# Designing a minibinder for a Caudoviricetes HNH nuclease domain-containing protein

How can a small helical protein match a surface that mixes nonpolar side chains, positive charges and exposed backbone? That is the problem posed by this site on an HNH nuclease domain-containing protein from Caudoviricetes. A binder must cover the greasy patches while satisfying the polar groups it shields from water.

Target sequence: MRQKKLIKFEMRGDCMVCVSHAHNKDGYLRLLNRSGSGPRMKMYHRITYEATHGTIPEGYEVDHTCRNRACQNVKHLQLLTVAEHKAKTNKERSDDTRVAALDYKQETGCSVQHLAEKFNVKLSRAKCWERYWAKQPNS

Starting 68-residue binder: MSEVEKIIARLLELIGKLYMPNDEDFEENMKNIREAQMELKKIEGSKKYYKYFDKLIKELREELKKKQ

Predicted complex (target, then binder):
């Protein structure tokens, strides 16, 4: 039966997330725009921002300060320029990869060359990871 | 959640229902939306939020009327 579910939000820690509908491959909640104006698919976090802060200026994107792309908590939404948002996303991805590499190296004892192959990065970057880890207070 | 966050969550749920048009529930949905808008307006410091919610909801209602 094709009964359309109502959208429901619940708190997950300090984030307000949809628990009734699937998110896209990038982690965002989308819905079909049947209003007859604007894009056919709308990103829910953009609707949340516009409904609480007004029109999003050209050249800006709505960013999640909590890094949870499913979150609709207005306190976790901010504007960044497209360039700022891309830079923040790239840094977060790079940080995540470095943390995953540390976990893998600690579990396996593998060489830096193996790390570079496993995580599909240049050897020079994997060597930079080791220097970074050596400088951390808890490492 | 704060009172503002609870009402905003409720409005977002109700707005989602408007994007999935169902003639059976339209008037009930609009009643529920108006009630939530009134609750938001009672909270100190909410003026910025309800202004933009009112604008969005008015635009959606006008578009949905055109499809009737």
């Amino acid at each position: 039966m094709r009964q359309k579910k109502l959208i429901k939000f619940e708190m997950r820690g300090d984030c307000m997330v949809c628990v009734s509908h699937a998110h896209n491959k990038d982690g965002y909640l989308r819905l079909l725009n049947r209003s007859g104006s604007g894009p056919r698919m709308k990103m829910y976090h953009r609707i949340t921002y516009e409904a609480t802060h007004g029109t999003i200026p050209e050249g800006y994107e709505v960013d999640h300060t909590c890094r949870n792309r499913a979150c609709q908590n207005v306190k976790h939404l901010q504007l960044l320029t497209v360039a700022e948002h891309k830079a923040k996303t790239n840094k977060e991805r790079s940080d995540d990869t470095r943390v995953a590499a540390l976990d893998y190296k600690q579990e396996t004892g593998c060489s830096v060359q193996h790390l570079a192959e496993k995580f599909n990065v240049k050897l020079s970057r994997a060597k930079c990871w080791e220097r970074y880890w050596a400088k951390q207070p808890n490492s | 959640m704060s009172e503002v966050e609870k009402i905003i969550a409720r409005l977002l749920e109700l707005i989602g229902k408007l994007y999935m048009p169902n003639d059976e529930d339209f008037e009930e949905n609009m009643k529920n939306i108006r009630e939530a808008q009134m609750e938001l307006k009672k909270i100190e410091g909410s003026k910025k939020y309800y202004k933009y919610f009112d604008k969005l909801i008015k635009e959606l209602r006008e578009e949905l009327k055109k499809k009737q």

Every structure and every effect reported here comes from computational prediction, not measurement. Each mutant is compared with the parent sequence, the best design up to that point. Residues belong to the binder unless marked as the target's.

## 1. L56->H

Problem: L56, in helix 3, rests against target A51. Does L56->H reduce predicted affinity?

Solution: No, it raises it, and this mutant becomes the parent sequence. H56 still meets target A51, while E63 gains a hydrogen bond to target S37 and Y49 leaves target T52. The benefit may come from a small shift of helix 3.

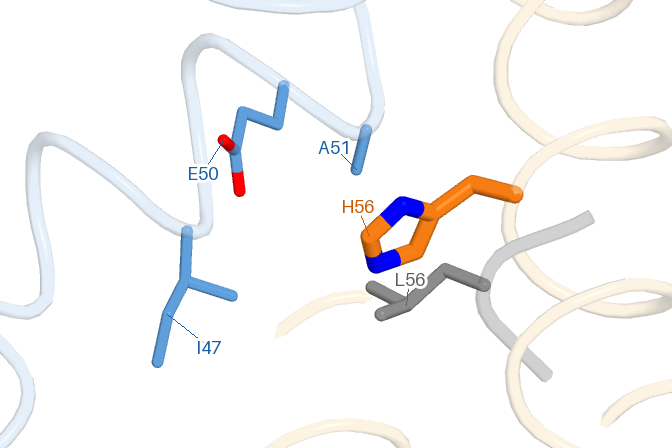
L56->H beside target I47, E50 and A51, with the old side chain gray, the new one orange and target residues blue. The close-ups each come from a single predicted structure, whose polar contacts are dashed; some don't hold up in repeat predictions, and the text doesn't count them.

## 2. Y19->L

Problem: Y19, in helix 1, nestles among target L31, N33, K42 and I47, and forms a backbone-to-backbone hydrogen bond with target R34. Summarise the predicted consequence of Y19->L.

Solution: Greatly reduced predicted binding, with no reliable bound arrangement. Leucine probably cannot fill the space that the aromatic ring spans.

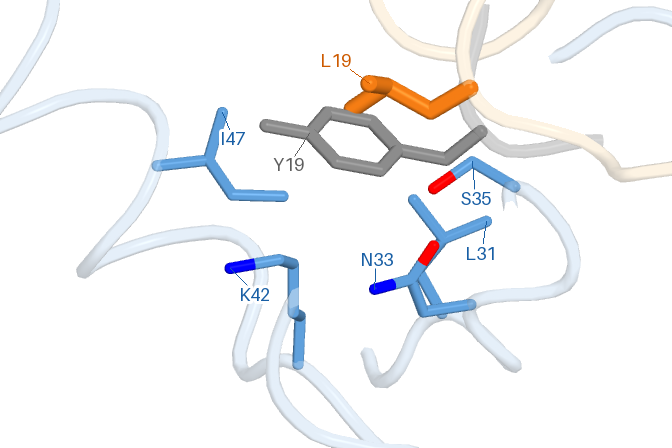
Y19->L laid onto the parent's pose, among target L31, N33, K42 and I47.

## 3. L12->F/Y52->L

Problem: L12, in helix 1, touches target T48 and makes a backbone hydrogen bond to target Y44. Y52, in helix 3, covers target T52, H53 and G54. Does L12->F/Y52->L improve predicted binding?

Solution: No, it is predicted to bind far worse, and its placement is uncertain. Phenylalanine may crowd the interface, or leucine may cover too little of it; this pair cannot tell us which.

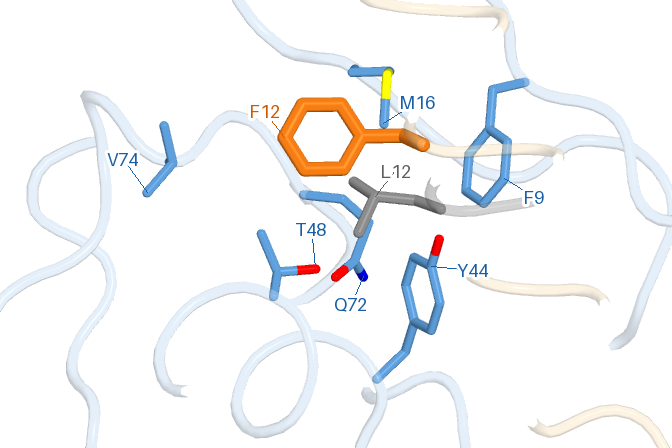
L12->F near target F9, M16, Y44 and T48.

## 4. A9->Y

Problem: A9, in helix 1, touches target M16. Does A9->Y lower computed affinity?

Solution: No, it leaves it about as is, and the parent sequence stays. Y9 contacts target M16 and N73, hydrogen-bonding to the latter and to the backbone of target V74. These extra contacts bring no evident benefit.

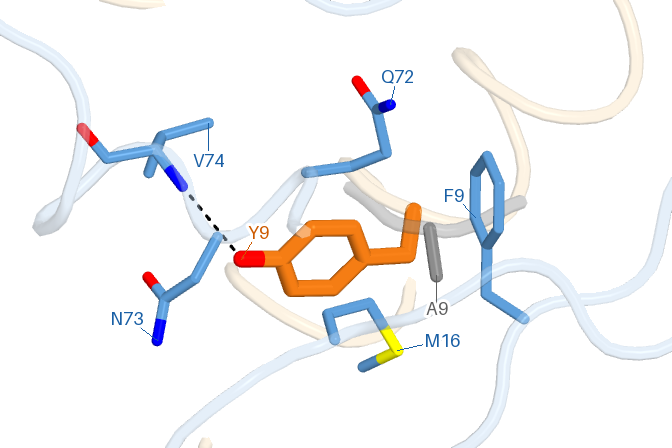
A9->Y beside target M16, N73 and V74.

## 5. M20->E/K67->N

Problem: Loop residue M20 lies against target I7, while K67, in helix 3, grazes target S35 and G36. Summarise the expected effect of M20->E/K67->N.

Solution: Enhanced predicted binding, so both mutations enter the parent sequence. E20 meets target K4 and makes a backbone hydrogen bond to target R34. N67 touches target G36 and hydrogen-bonds to the backbone of target S35. An acid plausibly suits the basic surroundings, and an amide the exposed backbone, but neither can be credited separately.

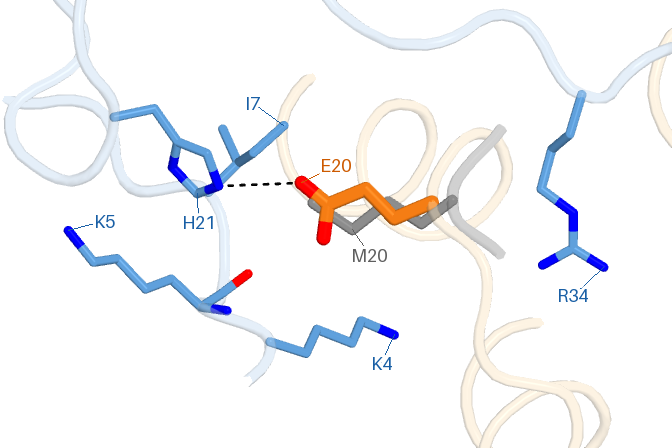
M20->E near target K4, I7 and R34.

## 6. E13->R

Problem: E13, in helix 1, lies along target I7, K8 and F9, hydrogen-bonding to the backbone of the last. Is E13->R predicted to bind better?

Solution: No, far worse, and no dependable complex emerges. Arginine probably cannot replace glutamate as a hydrogen-bond acceptor, and it brings positive charge toward target K8.

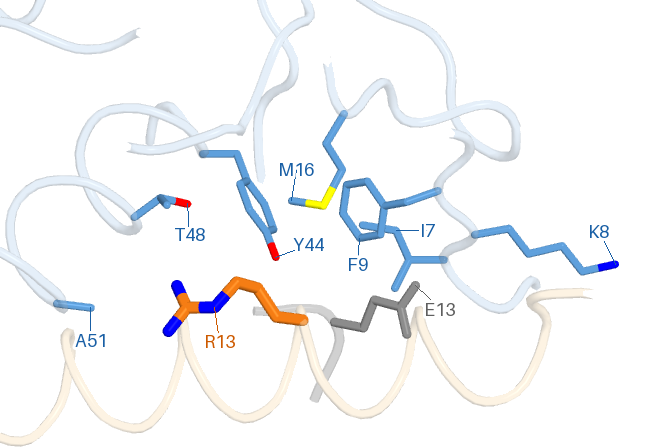
E13->R beside target I7, K8 and F9.

## 7. L12->E/P21->A

Problem: L12 meets target Y44 and T48, and loop residue P21 leans on target R34. Does L12->E/P21->A reduce modelled affinity?

Solution: Yes, sharply, leaving the binder's position unresolved. Burying a charge at position 12 is a likely cost, although losing proline's rigidity could also matter.

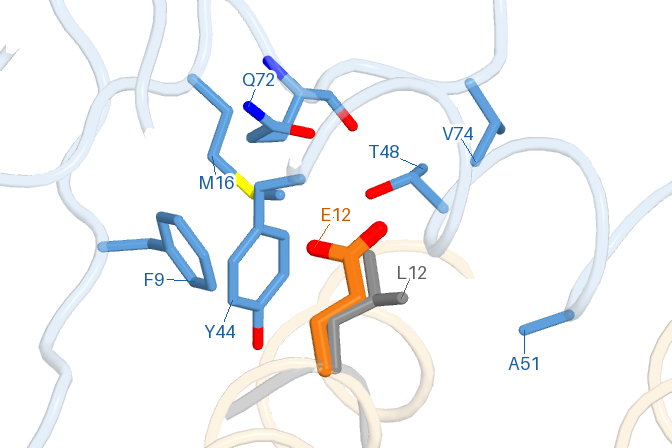
L12->E laid onto the parent's pose, near target F9, Y44 and T48.

## 8. I8->A/E13->K

Problem: I8, in helix 1, brushes target T52 and V74, while E13 hydrogen-bonds to the backbone of target F9. What is the predicted consequence of I8->A/E13->K?

Solution: Much weaker predicted binding, without a trustworthy pose. Charge reversal at position 13 may be enough, as with arginine, but the effect of shrinking I8 is not isolated.

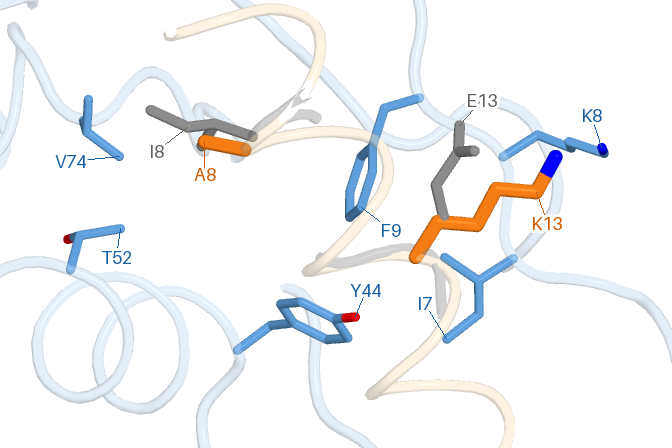
I8->A/E13->K laid onto the parent's pose, with target K8, F9, T52 and V74.

## 9. D23->N

Problem: Loop residue D23 only just reaches target R34. Does D23->N strengthen computed binding?

Solution: No, it weakens it. N23 makes no consistent contact with the target. Since the shape hardly changes, the negative charge probably helps by attracting nearby basic target residues.

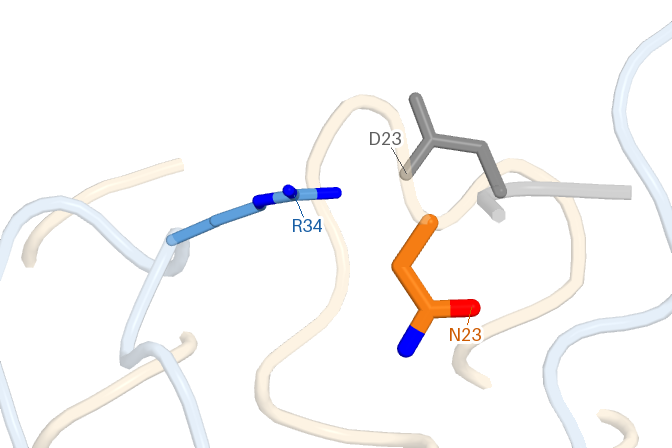
D23->N near target R34.

## 10. N67->D

Problem: N67 touches target G36 and hydrogen-bonds to the backbone of target S35. Does N67->D reduce expected affinity?

Solution: Yes, it does. D67 merely skims target R34, S35 and G36, and the hydrogen bond is gone. This loop seems to favor a donor, which asparagine supplies and aspartate lacks.

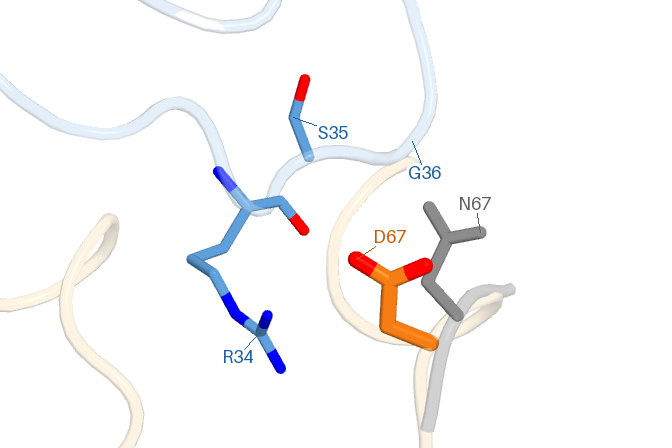
N67->D beside target R34, S35 and G36.

## 11. F53->L

Problem: F53, in helix 3, sits against target A51 and T52, with a backbone-to-backbone hydrogen bond to the former. Summarise the modelled effect of F53->L.

Solution: Reduced predicted binding. L53 keeps the same contacts, so they do not explain the loss. The ring may fill the space better or support the binder's own fold.

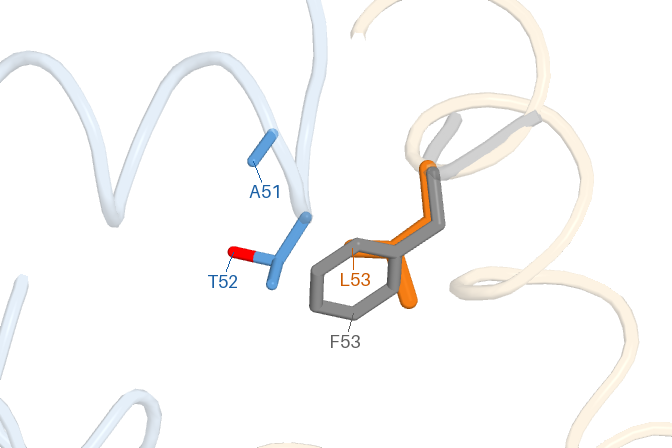
F53->L beside target A51 and T52.

## 12. I8->M/L12->P

Problem: I8 lightly touches target T52 and V74, and L12 meets target Y44 and T48. Is I8->M/L12->P expected to bind better?

Solution: No, far worse, with no convincing placement on the target. Proline likely distorts helix 1, though methionine may contribute to the loss.

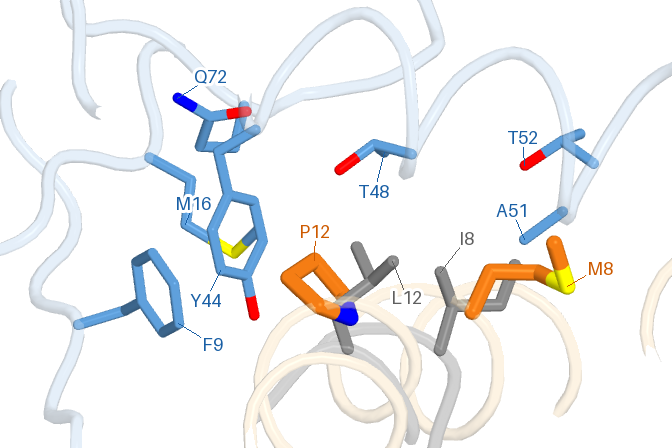
I8->M/L12->P near target Y44, T48 and T52.

## 13. E13->D/K55->M

Problem: E13 reaches the backbone of target F9, while K55, in helix 3, grazes target T55. Does E13->D/K55->M lower predicted affinity?

Solution: Yes, greatly, and the bound geometry becomes uncertain. Aspartate keeps the charge but is shorter, suggesting that reach also matters at position 13. A cost from K55->M cannot be excluded.

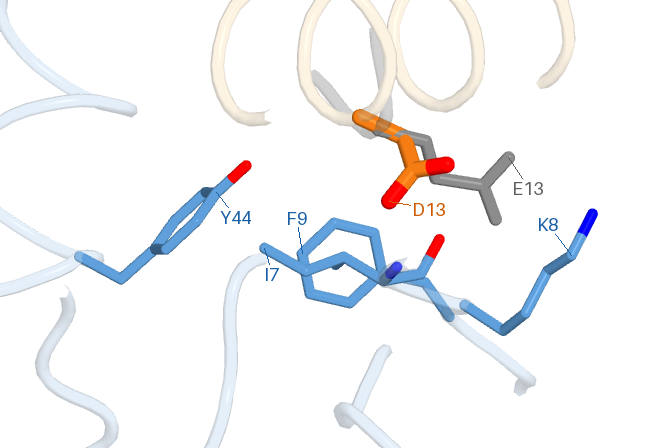
E13->D laid onto the parent's pose, beside target I7, K8, F9 and Y44.

## 14. E63->L

Problem: E63, in helix 3, makes only glancing contact with target S35 and S37 in this parent sequence. Summarise the computed effect of E63->L.

Solution: Strongly reduced predicted binding. L63 settles against target S35, but E13 loses its packing against target K8, and H56 against target A51. A nonpolar side chain beside these serines may shift how the whole binder sits.

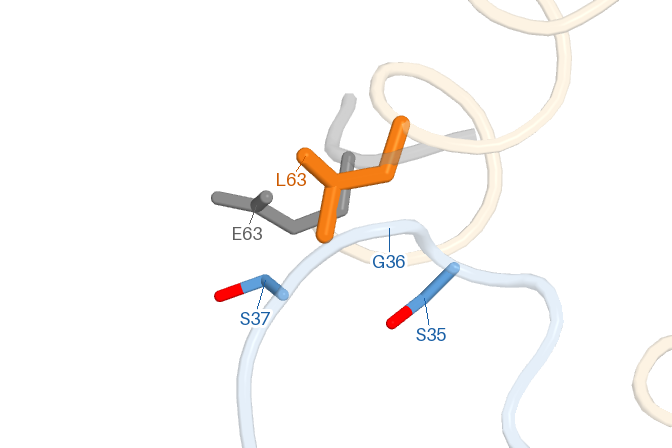
E63->L beside target S35, G36 and S37.

## 15. Y19->W

Problem: Y19 fits among target L31, N33, K42 and I47. Does Y19->W improve modelled binding?

Solution: No, it falls steeply. W19 touches the same residues, so the contacts offer no explanation. Taken with the leucine mutant, this suggests a site sensitive to tyrosine's shape or hydroxyl group.

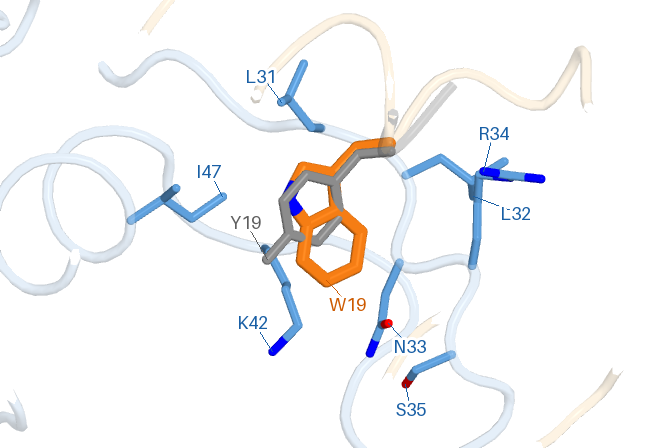
Y19->W among target L31, N33, K42 and I47.

## 16. K17->H

Problem: K17, in helix 1, rests on target L6. Does K17->H reduce predicted affinity?

Solution: No, it raises it, and H17 joins the parent sequence. It contacts target L6 and I7 and hydrogen-bonds to the latter's backbone. P21 also gains contact with target S35, and N67 a hydrogen bond to the backbone of target G36. The new bonds may help, as may removing positive charge beside a lysine-rich target segment.

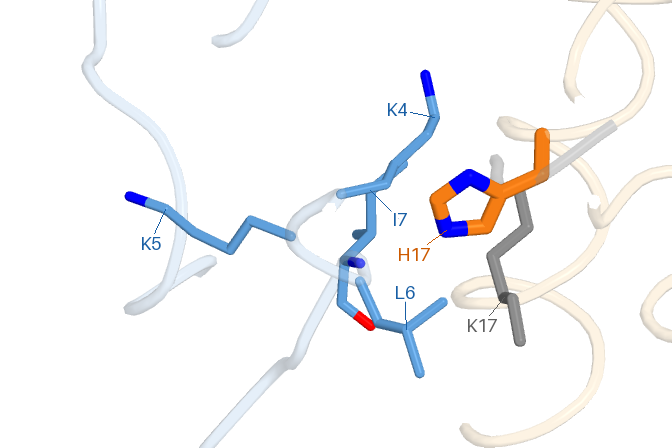
K17->H beside target K4, K5, L6 and I7.

## 17. A9->M

Problem: A9 sits against target M16. What is the expected consequence of A9->M?

Solution: Essentially unaltered predicted binding, so alanine stays. M9 adds contact with target F9, but H17 loses packing against target I7, P21 leaves target S35, and D23 loses a salt bridge to target K4. As with tyrosine, extra bulk here seems tolerated but unrewarded.

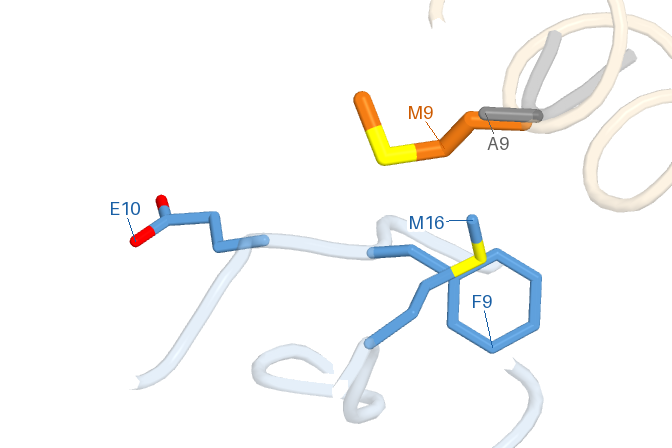
A9->M beside target F9, E10 and M16.

## What this target wants

The best design carries K17->H/M20->E/L56->H/K67->N. It is predicted to bind far better than the starting binder, with a confidently modelled interface.

Final sequence: MSEVEKIIARLLELIGHLYEPNDEDFEENMKNIREAQMELKKIEGSKKYYKYFDKHIKELREELKKNQ

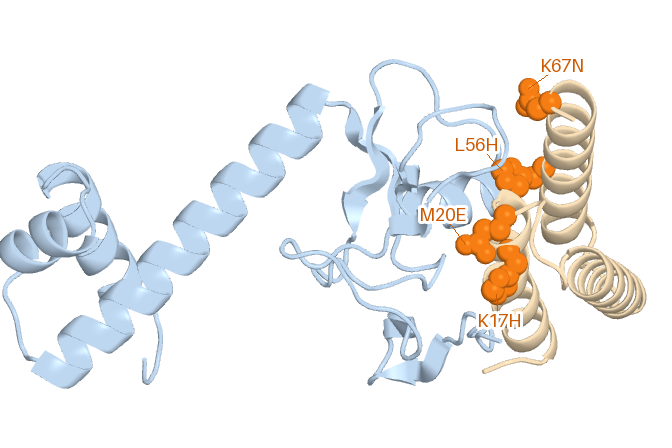
The final complex, with the target pale blue, the binder pale orange and side chains that differ from the start as orange spheres.

On helix 1, the predictions favor glutamate at 13, reaching the backbone of target F9 and forming a salt bridge with target K8. They also favor histidine at 17, bonding to the backbone of target I7, and tyrosine at 19, against target L31 and I47. Leucine looks safest at 12, although it is never mutated alone. In the following loop, E20 and D23 offer negative charge to target K4.

On helix 3, they favor phenylalanine at 53 and histidine at 56 against target A51. The loop from target S35 to S37 appears to want polar partners: glutamate at 63 and a hydrogen-bond donor such as asparagine at 67.

The predictions argue against positive charge at 13, leucine or tryptophan at 19, neutralising 23, leucine at 53 or 63, and aspartate at 67. Enlarging position 9 adds local contacts without improving predicted binding.